# Edits to a minibinder against a hemerythrin-like protein

A surface that mixes greasy and charged side chains poses a double problem: a binder must cover the former without stranding the latter away from water or a partner. The site studied here, on a hemerythrin-like domain-containing protein from Gammaproteobacteria, combined helical methionines and leucines with lysine, arginine, glutamate and a proline-rich loop. All structures and outcomes described here were computed by a model, and none was measured in an experiment.

Target sequence: MPDFPFPQPAPGFDDPLGLLRACHMRMLMHCSTLEKLPAQIDAGKQAELQETVEKIRHYFNTAAHLHHQDEERDLFPLLEEQSPDFNAAVRELSAQHPELESAWRELDARLAELDRIDDSAALDARIRAFTNAYRQHIQHEEQKVLMPAEQALNDADRKRLGRAMARRRNVAEDALPDSLK

Starting binder, 92 residues: SPNGKEELTEEEIEELIEIVREMRAAPEYITMIVNKVIFMTREVVEEGKIAEVEIEGEISVAEEALKKNPEFRRQLERILRILRRLLRRVRQ

Modelled complex:
């Protein structure tokens, strides 16, 4: 078993659990950045933030949604096939995804008009509510699903998951790692 | 580029990995901080696409962790030194 929490090379679709963990890391990094926005706005730096805010908005509007689908459509059913011990965690985590997506839509509407924000304290409160919920969700998912999945899924299960994730992203079959062809 | 500039190296990434090992039984919150910094460091070294505000966000998270977890002070101070070097590099 590797000593490291994550692989050093960037994971591909032949390491689907690594891809899911890499997405969690990106979400957490964006959460940390979001939390700095109110102080930056108070300092009058809205123009300098635009590119970074658009990067975060793009991520949560696209990659984060795909991540939830990878879990709900492919990973969670696979785990339930392996053991009913996963059923309670899977149900709870699946129920949280629409709540996180709804909280994101509300925050996103404010971030779309970054230069019009005049109440940085109200923004900070909404950002903190969002980032706290997302951190707790990721922590629960890592502990209850991804760490146990390393032992529960065999090589064929991992290939099935990786192919499904690649297909969801419209990756051409000849662009897949050879092990998935 | 002049020899006086400091840049992150593979040795600093290896130092971060060693820090993870030293934090046996660390709360997951702490482990996630180190893992984020490892991932960020690698991405910046390979691609160089990070804004100052992103690094400042991770510094704030690590500073809060340091205050709340004095048993990991040595490791978190090392993490903060790496983050501050990264911030200086991005400002250059």
């Amino acid at each position: 078993m590797p000593d490291f929490p994550f692989p050093q090379p960037a994971p591909g679709f032949d390491d689907p659990l690594g891809l899911l963990r890499a997405c969690h890391m990106r979400m957490l990094m964006h959460c940390s950045t979001l939390e700095k926005l109110p102080a930056q706005i108070d300092a009058g730096k809205q123009a300098e933030l635009q590119e970074t805010v658009e990067k975060i908005r793009h991520y949560f509007n696209t990659a984060a949604h795909l991540h939830h689908q990878d879990e709900e459509r492919d990973l969670f059913p696979l785990l339930e096939e392996q053991s009913p011990d996963f059923n309670a965690a899977v149900r709870e985590l699946s129920a949280q995804h629409p709540e996180l997506e709804s909280a994101w839509r509300e925050l996103d509407a404010r971030l779309a008009e970054l230069d019009r924000i005049d109440d940085s304290a109200a923004l900070d409160a909404r950002i903190r509510a969002f980032t706290n919920a997302y951190r707790q969700h990721i922590q629960h998912e890592e502990q209850k699903v991804l760490m146990p999945a390393e032992q529960a899924l065999n090589d064929a299960d991992r290939k099935r998951l990786g192919r499904a994730m690649a297909r969801r992203r419209n990756v051409a079959e000849d662009a897949l790692p050879d092990s998935l062809k | 580029s002049p020899n006086g500039k400091e840049e992150l190296t593979e040795e600093e990434i290896e130092e971060l990995i060693e820090i993870v090992r030293e934090m046996r039984a660390a709360p997951e919150y702490i482990t996630m901080i180190v893992n984020k910094v490892i991932f960020m460091t690698r991405e910046v070294v390979e691609e160089g696409k990070i804004a100052e505000v992103e690094i400042e966000g991770e510094i704030s998270v690590a500073e809060e962790a340091l205050k709340k977890n004095p048993e990991f002070r040595r490791q978190l101070e090392r993490i903060l030194r790496i983050l501050r070097r990264l911030l200086r590099r991005v400002r250059q």

At the start, binder helix 1 lay against the target's loop, helix 2 covered target M25, L28 and M29, and helix 3 ran from target S32 to K55. Each candidate was made from, and compared with, the best design so far, called the incumbent. Edits always refer to binder residues.

## Helices 2 and 3 along the target's helical face

The first candidate carried M40W, replacing a helix 2 methionine that packed against target M29. The calculation strongly disfavored it. No reliable binding geometry emerged, so the tryptophan's contacts could not be read. Its rigid ring may have been hard to accommodate in this starting arrangement.

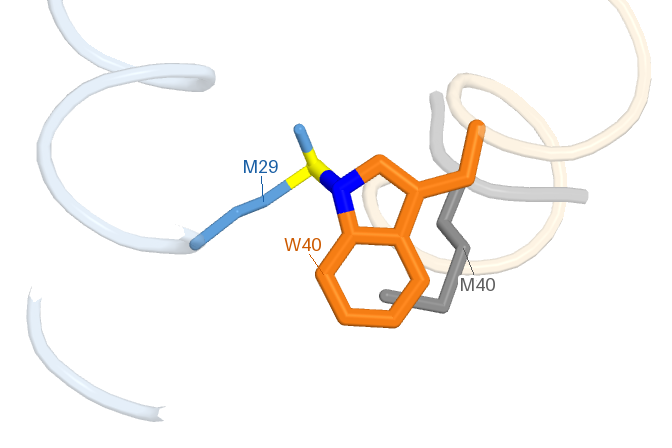
M40W beside target M29, with the old side chain in gray, the new one in orange and target residues in blue. In every panel, a dashed line is a polar contact in that particular model; only those that persist from model to model count as bonds in the text.

T41A/G57A changed a helix 2 threonine with no persistent target contact and a helix 3 glycine that only grazed target S32 and K36. The pair was predicted to strengthen binding and became the incumbent. A57 packed against those same residues, while A41 brushed target F6. The binder shifted, bringing its V20 onto target P7 and breaking the hydrogen bond from its E58 to target S32. Alanine adds a small packing surface and suits a helix better than glycine or threonine, which may have helped, although neither edit was tested alone.

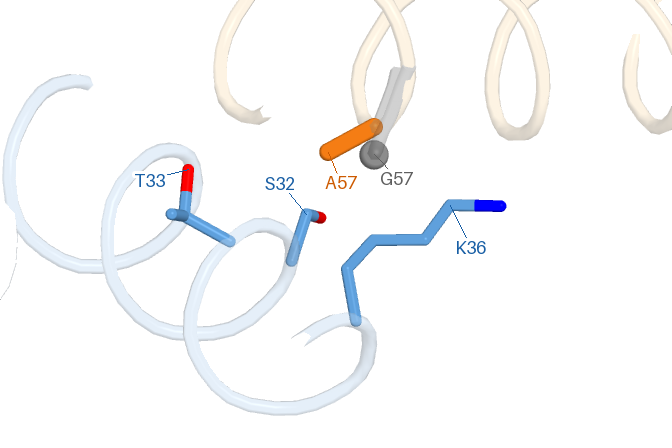
G57A with target S32, T33 and K36.

In A51D/E54Q, the original alanine in strand 2 lightly touched target T52, and the helix 3 glutamate packed on target T33 and T52 and formed a salt bridge with target K55. This candidate was predicted to weaken binding greatly. D51 hydrogen-bonded to T52 and took over the salt bridge, while Q54 retained only the T33 contact. The binder moved, its V20 left target P7, and its K49 lost links to target E51 and K55. Relocating the negative charge may have preserved the ion pair at the expense of the surrounding fit.

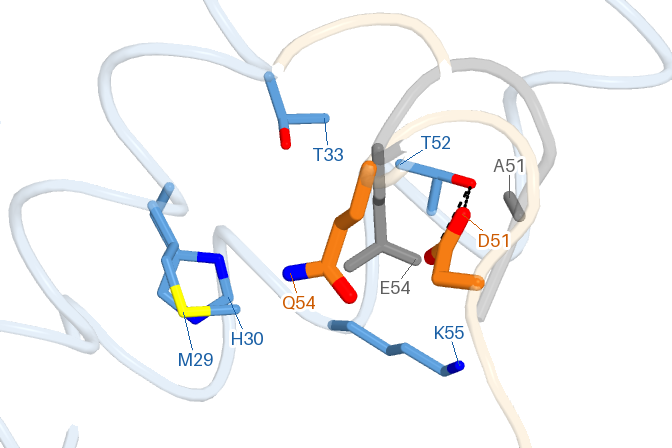
A51D/E54Q with target M29, H30, T33, T52 and K55.

M40W was then tried on the incumbent containing A41 and A57, where M40 still rested on target M29. This time the calculation favored it, and it was carried forward. W40 itself made no lasting target contact. Elsewhere, binder K5 gained a salt bridge to target E51, and binder E28 moved away from the like-charged target E142. Binder K36 exchanged target M25 and M29 for L28, approaching target R135. The benefit was probably indirect, and the opposite outcomes of the same edit showed how much it depended on the rest of the binder.

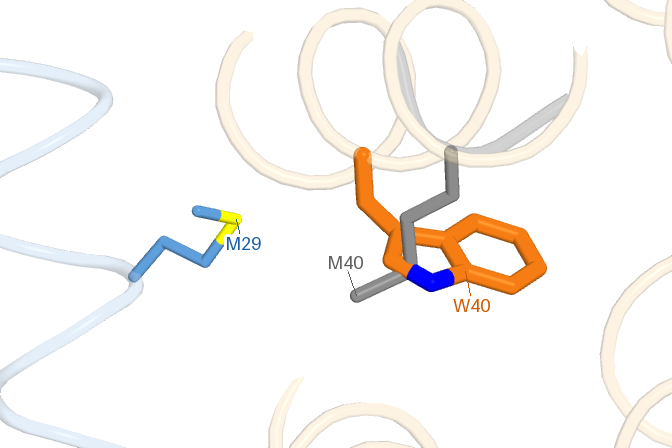
M40W in the T41A/G57A background, with target M29.

## Helix 2 and the methionine patch

N35Q lengthened an asparagine that made only glancing contact with target M25. Predicted binding weakened sharply. Q35 did pack against M25, so the contacts offered no clear explanation, though pressing a polar amide onto a nonpolar side chain can carry a desolvation cost.

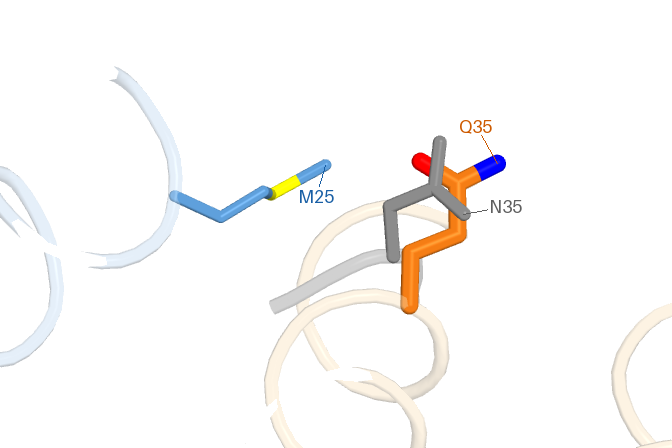
N35Q with target M25.

F39Y added a hydroxyl to the ring that lay across target M25, R26 and M29. The edit was heavily disfavored by the calculation. Y39 packed on target A22 and M25 but no longer on R26 or M29. Binder W40 reached target M29, but binder E52 lost its salt bridge to target K45 and binder E28 again approached target E142. The hydroxyl may have displaced the ring from a site better suited to plain hydrocarbon.

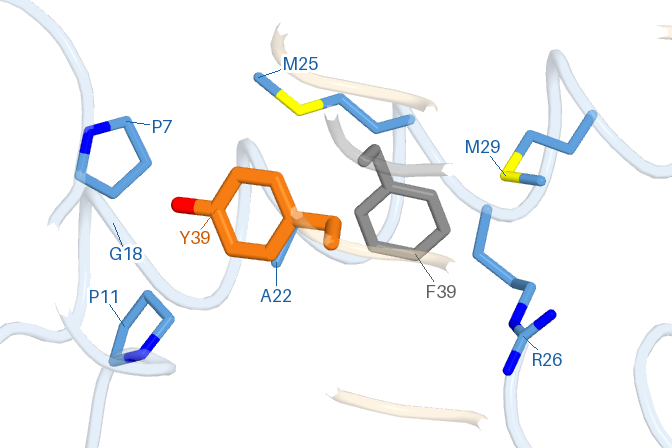
F39Y with target A22, M25, R26, M29 and nearby residues.

F39L/R42K altered the same phenylalanine along with an arginine that packed on target F6 and hydrogen-bonded to the backbone of target Q8. A large loss of binding strength was predicted. L39 kept M25 and R26 but missed M29. K42 packed on target F6 and A10, lacked the backbone bond and sat near the positive target R26, while the bridge from binder K5 to target E51 disappeared. Reduced nonpolar coverage, the lost hydrogen bond and charge repulsion were all plausible causes that the pair could not separate.

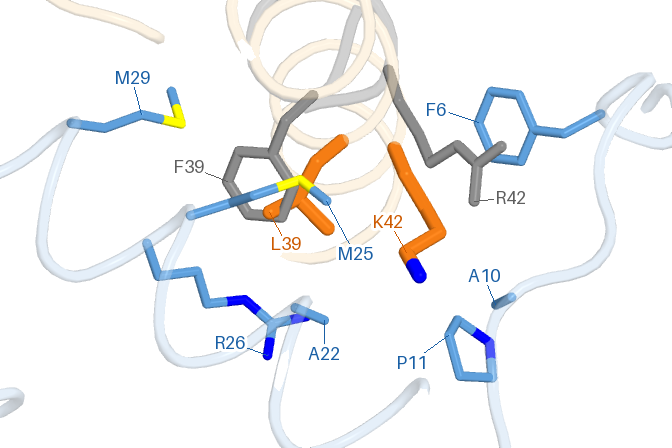
F39L/R42K with target F6, A10, M25, R26, M29 and nearby residues.

## Polar contacts and close packing around helix 3

E52Y replaced the helix 3 glutamate that formed a salt bridge with target K45. The calculation disfavored it by a wide margin. Y52 only skimmed target Q40 and K45, apparently giving up a charge pair for very little packing.

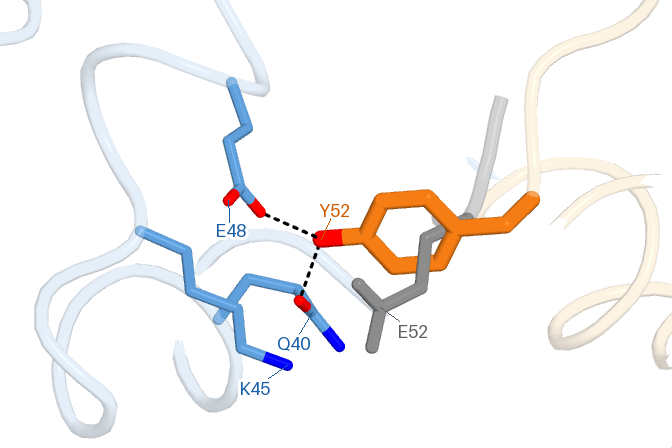
E52Y with target Q40, K45 and E48.

Binder S60, also in helix 3, hydrogen-bonded to target K36, and the next candidate carried S60I. It was predicted to weaken binding severely, and the model could not place the binder with confidence. Isoleucine cannot accept the lysine's hydrogen bond, and its branched bulk may also have crowded the site.

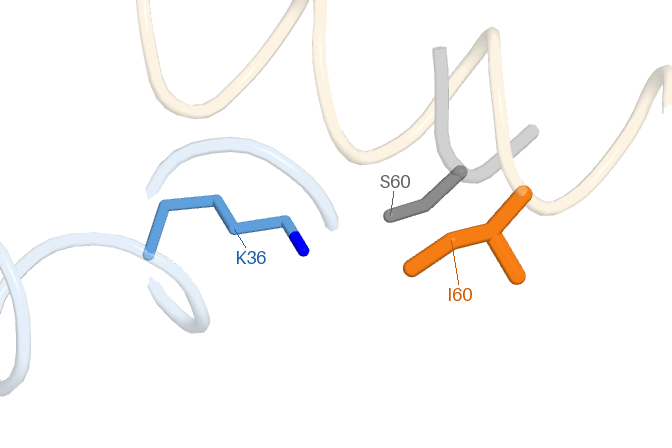
S60I laid onto the incumbent's pose, with target K36.

On neighboring helix 2, E43I removed a glutamate paired with target R26. This too was strongly disfavored, with no dependable model of the complex. The arginine was presumably left without its counter-charge beside the nonpolar patch.

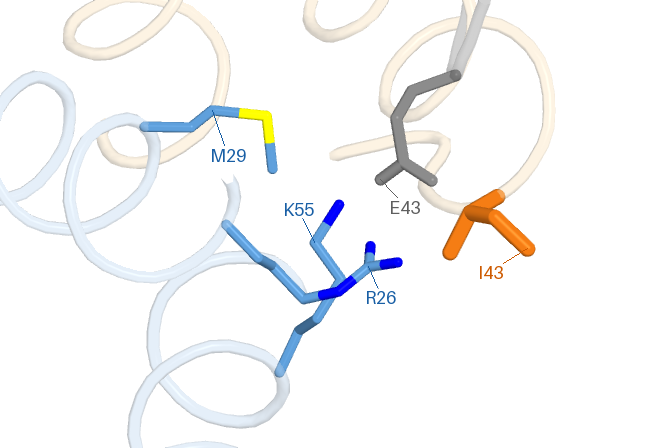
E43I laid onto the incumbent's pose, with target R26, M29 and K55.

A57L/S60E enlarged the alanine that now packed on target S32 and T33, together with the serine bonded to target K36. Predicted binding was much weaker, and the binder's placement became uncertain. Glutamate could in principle pair with the lysine, so simple charge matching did not account for the result. Either larger side chain may have lacked room between the helices.

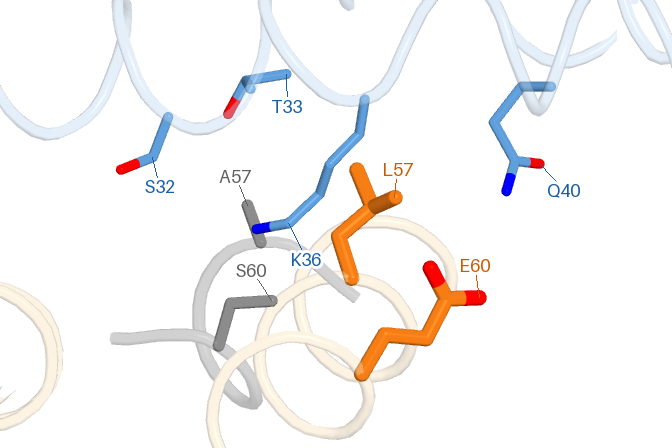
A57L/S60E with target S32, T33, K36 and Q40.

V53A trimmed a helix 3 valine nestled among target T33, K36, Q40, L49 and T52. The calculation strongly disfavored the edit and gave no trustworthy docking. Removing the valine's methyl groups probably left a hollow at an anchoring point.

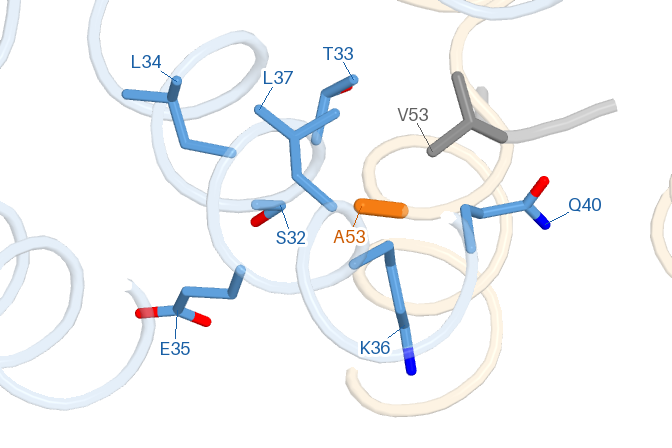
V53A laid onto the incumbent's pose, with target T33, K36, L37, Q40 and nearby residues.

K5R/E56R combined edits in strand 1 and helix 3. Binder K5 packed and formed a salt bridge with target E51, while binder E56 lay against target K36 and hydrogen-bonded to target Q40. The pair was predicted to weaken binding markedly, and no convincing complex resulted. Reversing a charge beside target K36 was the likelier cause, since K5R conserved its charge, but this candidate did not isolate it.

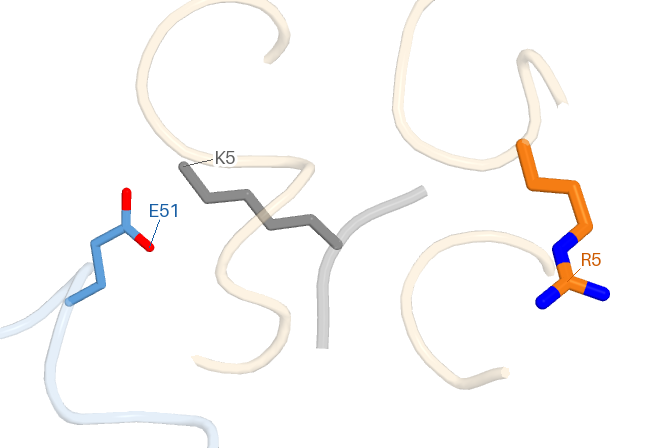
K5R laid onto the incumbent's pose, with target E51.

## Helix 2 and the amino-terminal segment

E46D shortened a helix 2 glutamate that had no consistent target partner. It was disfavored by the calculation, and by a large amount. D46 gained a salt bridge to target K55, but binder R42 lost its bond to the target Q8 backbone, binder E56 stopped packing on target K36, and binder E28 returned toward target E142. These losses, perhaps with aspartate's poorer helix propensity, appeared to outweigh the new ion pair.

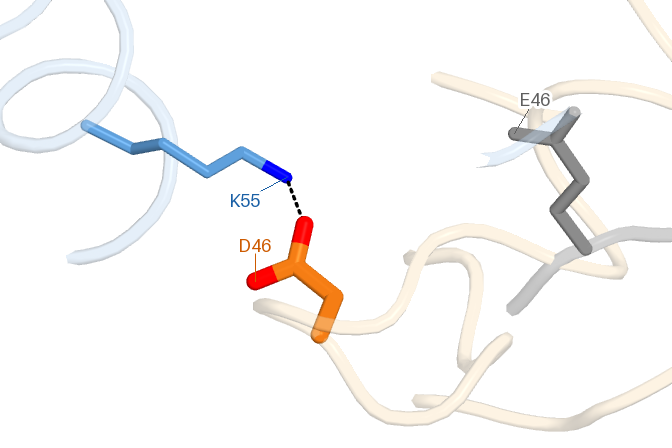
E46D with target K55, the incumbent laid onto the candidate's pose.

K36L replaced the binder's helix 2 lysine, which packed on target L28 close to the like-charged target R135. The edit was predicted to strengthen binding, and this candidate became the incumbent. L36 packed against target M25, L28 and M29, and binder W40 now also touched M29. Leucine probably matched the nonpolar patch better while removing the repulsion.

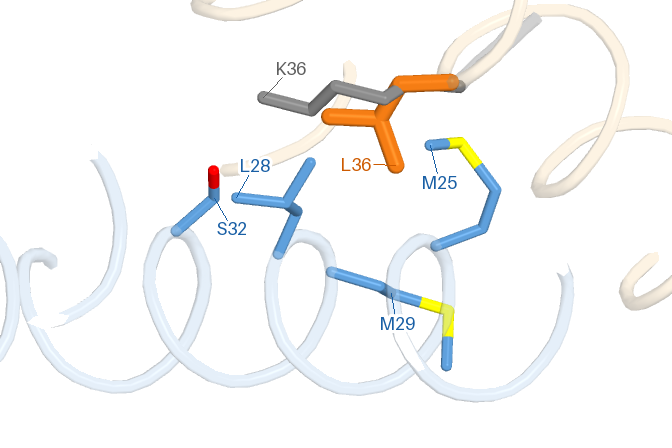
Binder K36L with target M25, L28, M29 and S32.

K5R/V20I changed the lysine bridged to target E51 and a helix 1 valine that packed on target F6. Predicted binding was essentially unchanged, and the incumbent was kept. R5 held the salt bridge and added packing on E51, but came close to the positive target K55. I20 made no stable contact, while binder E14 and E46 gained packing on target F4 and F6, respectively. The gains and losses may have canceled.

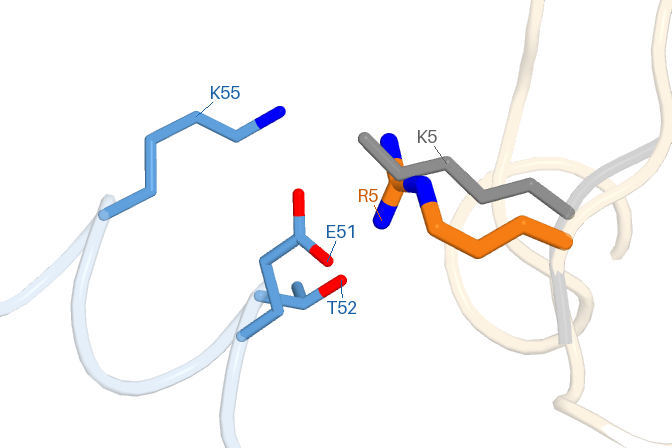
K5R with target E51, T52 and K55.

## The resulting interface

The best design carried K36L/M40W/T41A/G57A. The calculation favored it strongly over the starting binder and modelled its interface with confidence.

Final sequence: SPNGKEELTEEEIEELIEIVREMRAAPEYITMIVNLVIFWAREVVEEGKIAEVEIEAEISVAEEALKKNPEFRRQLERILRILRRLLRRVRQ

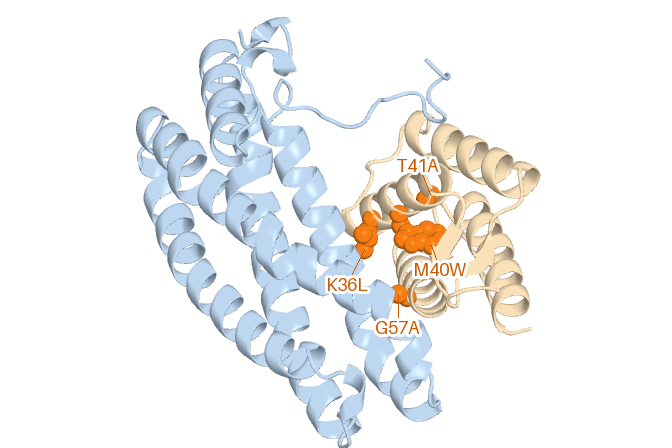
The whole final complex, with the target in pale blue, the binder in pale orange and side chains that differ from the start as orange spheres.

The predictions favored nonpolar coverage of target M25, L28 and M29, supplied by binder M32, L36 and F39. Leucine was preferred to lysine at binder position 36, and phenylalanine to tyrosine at 39. Tryptophan at 40 was favored only once A41 and A57 were present. On helix 3, the favored arrangement had valine at 53 filling the hollow around target L49, with a small alanine at 57 against target S32 and T33.

Around these nonpolar contacts, the favored design kept matched polar partners: binder E43 with target R26, E52 with target K45, E54 with target K55, E56 with target Q40, S60 with target K36, and a positive residue at 5 with target E51. Binder I17, V20, R21 and V45 packed on the target's loop, while binder R24 and R42 hydrogen-bonded to target Q8.

The predictions argued against placing polar groups on the methionine patch, shrinking binder V53, adding bulk around binder positions 57 and 60, and exchanging salt-bridging glutamates for hydrophobic residues. They also gave no reason to pursue a new salt bridge when it came at the cost of established contacts.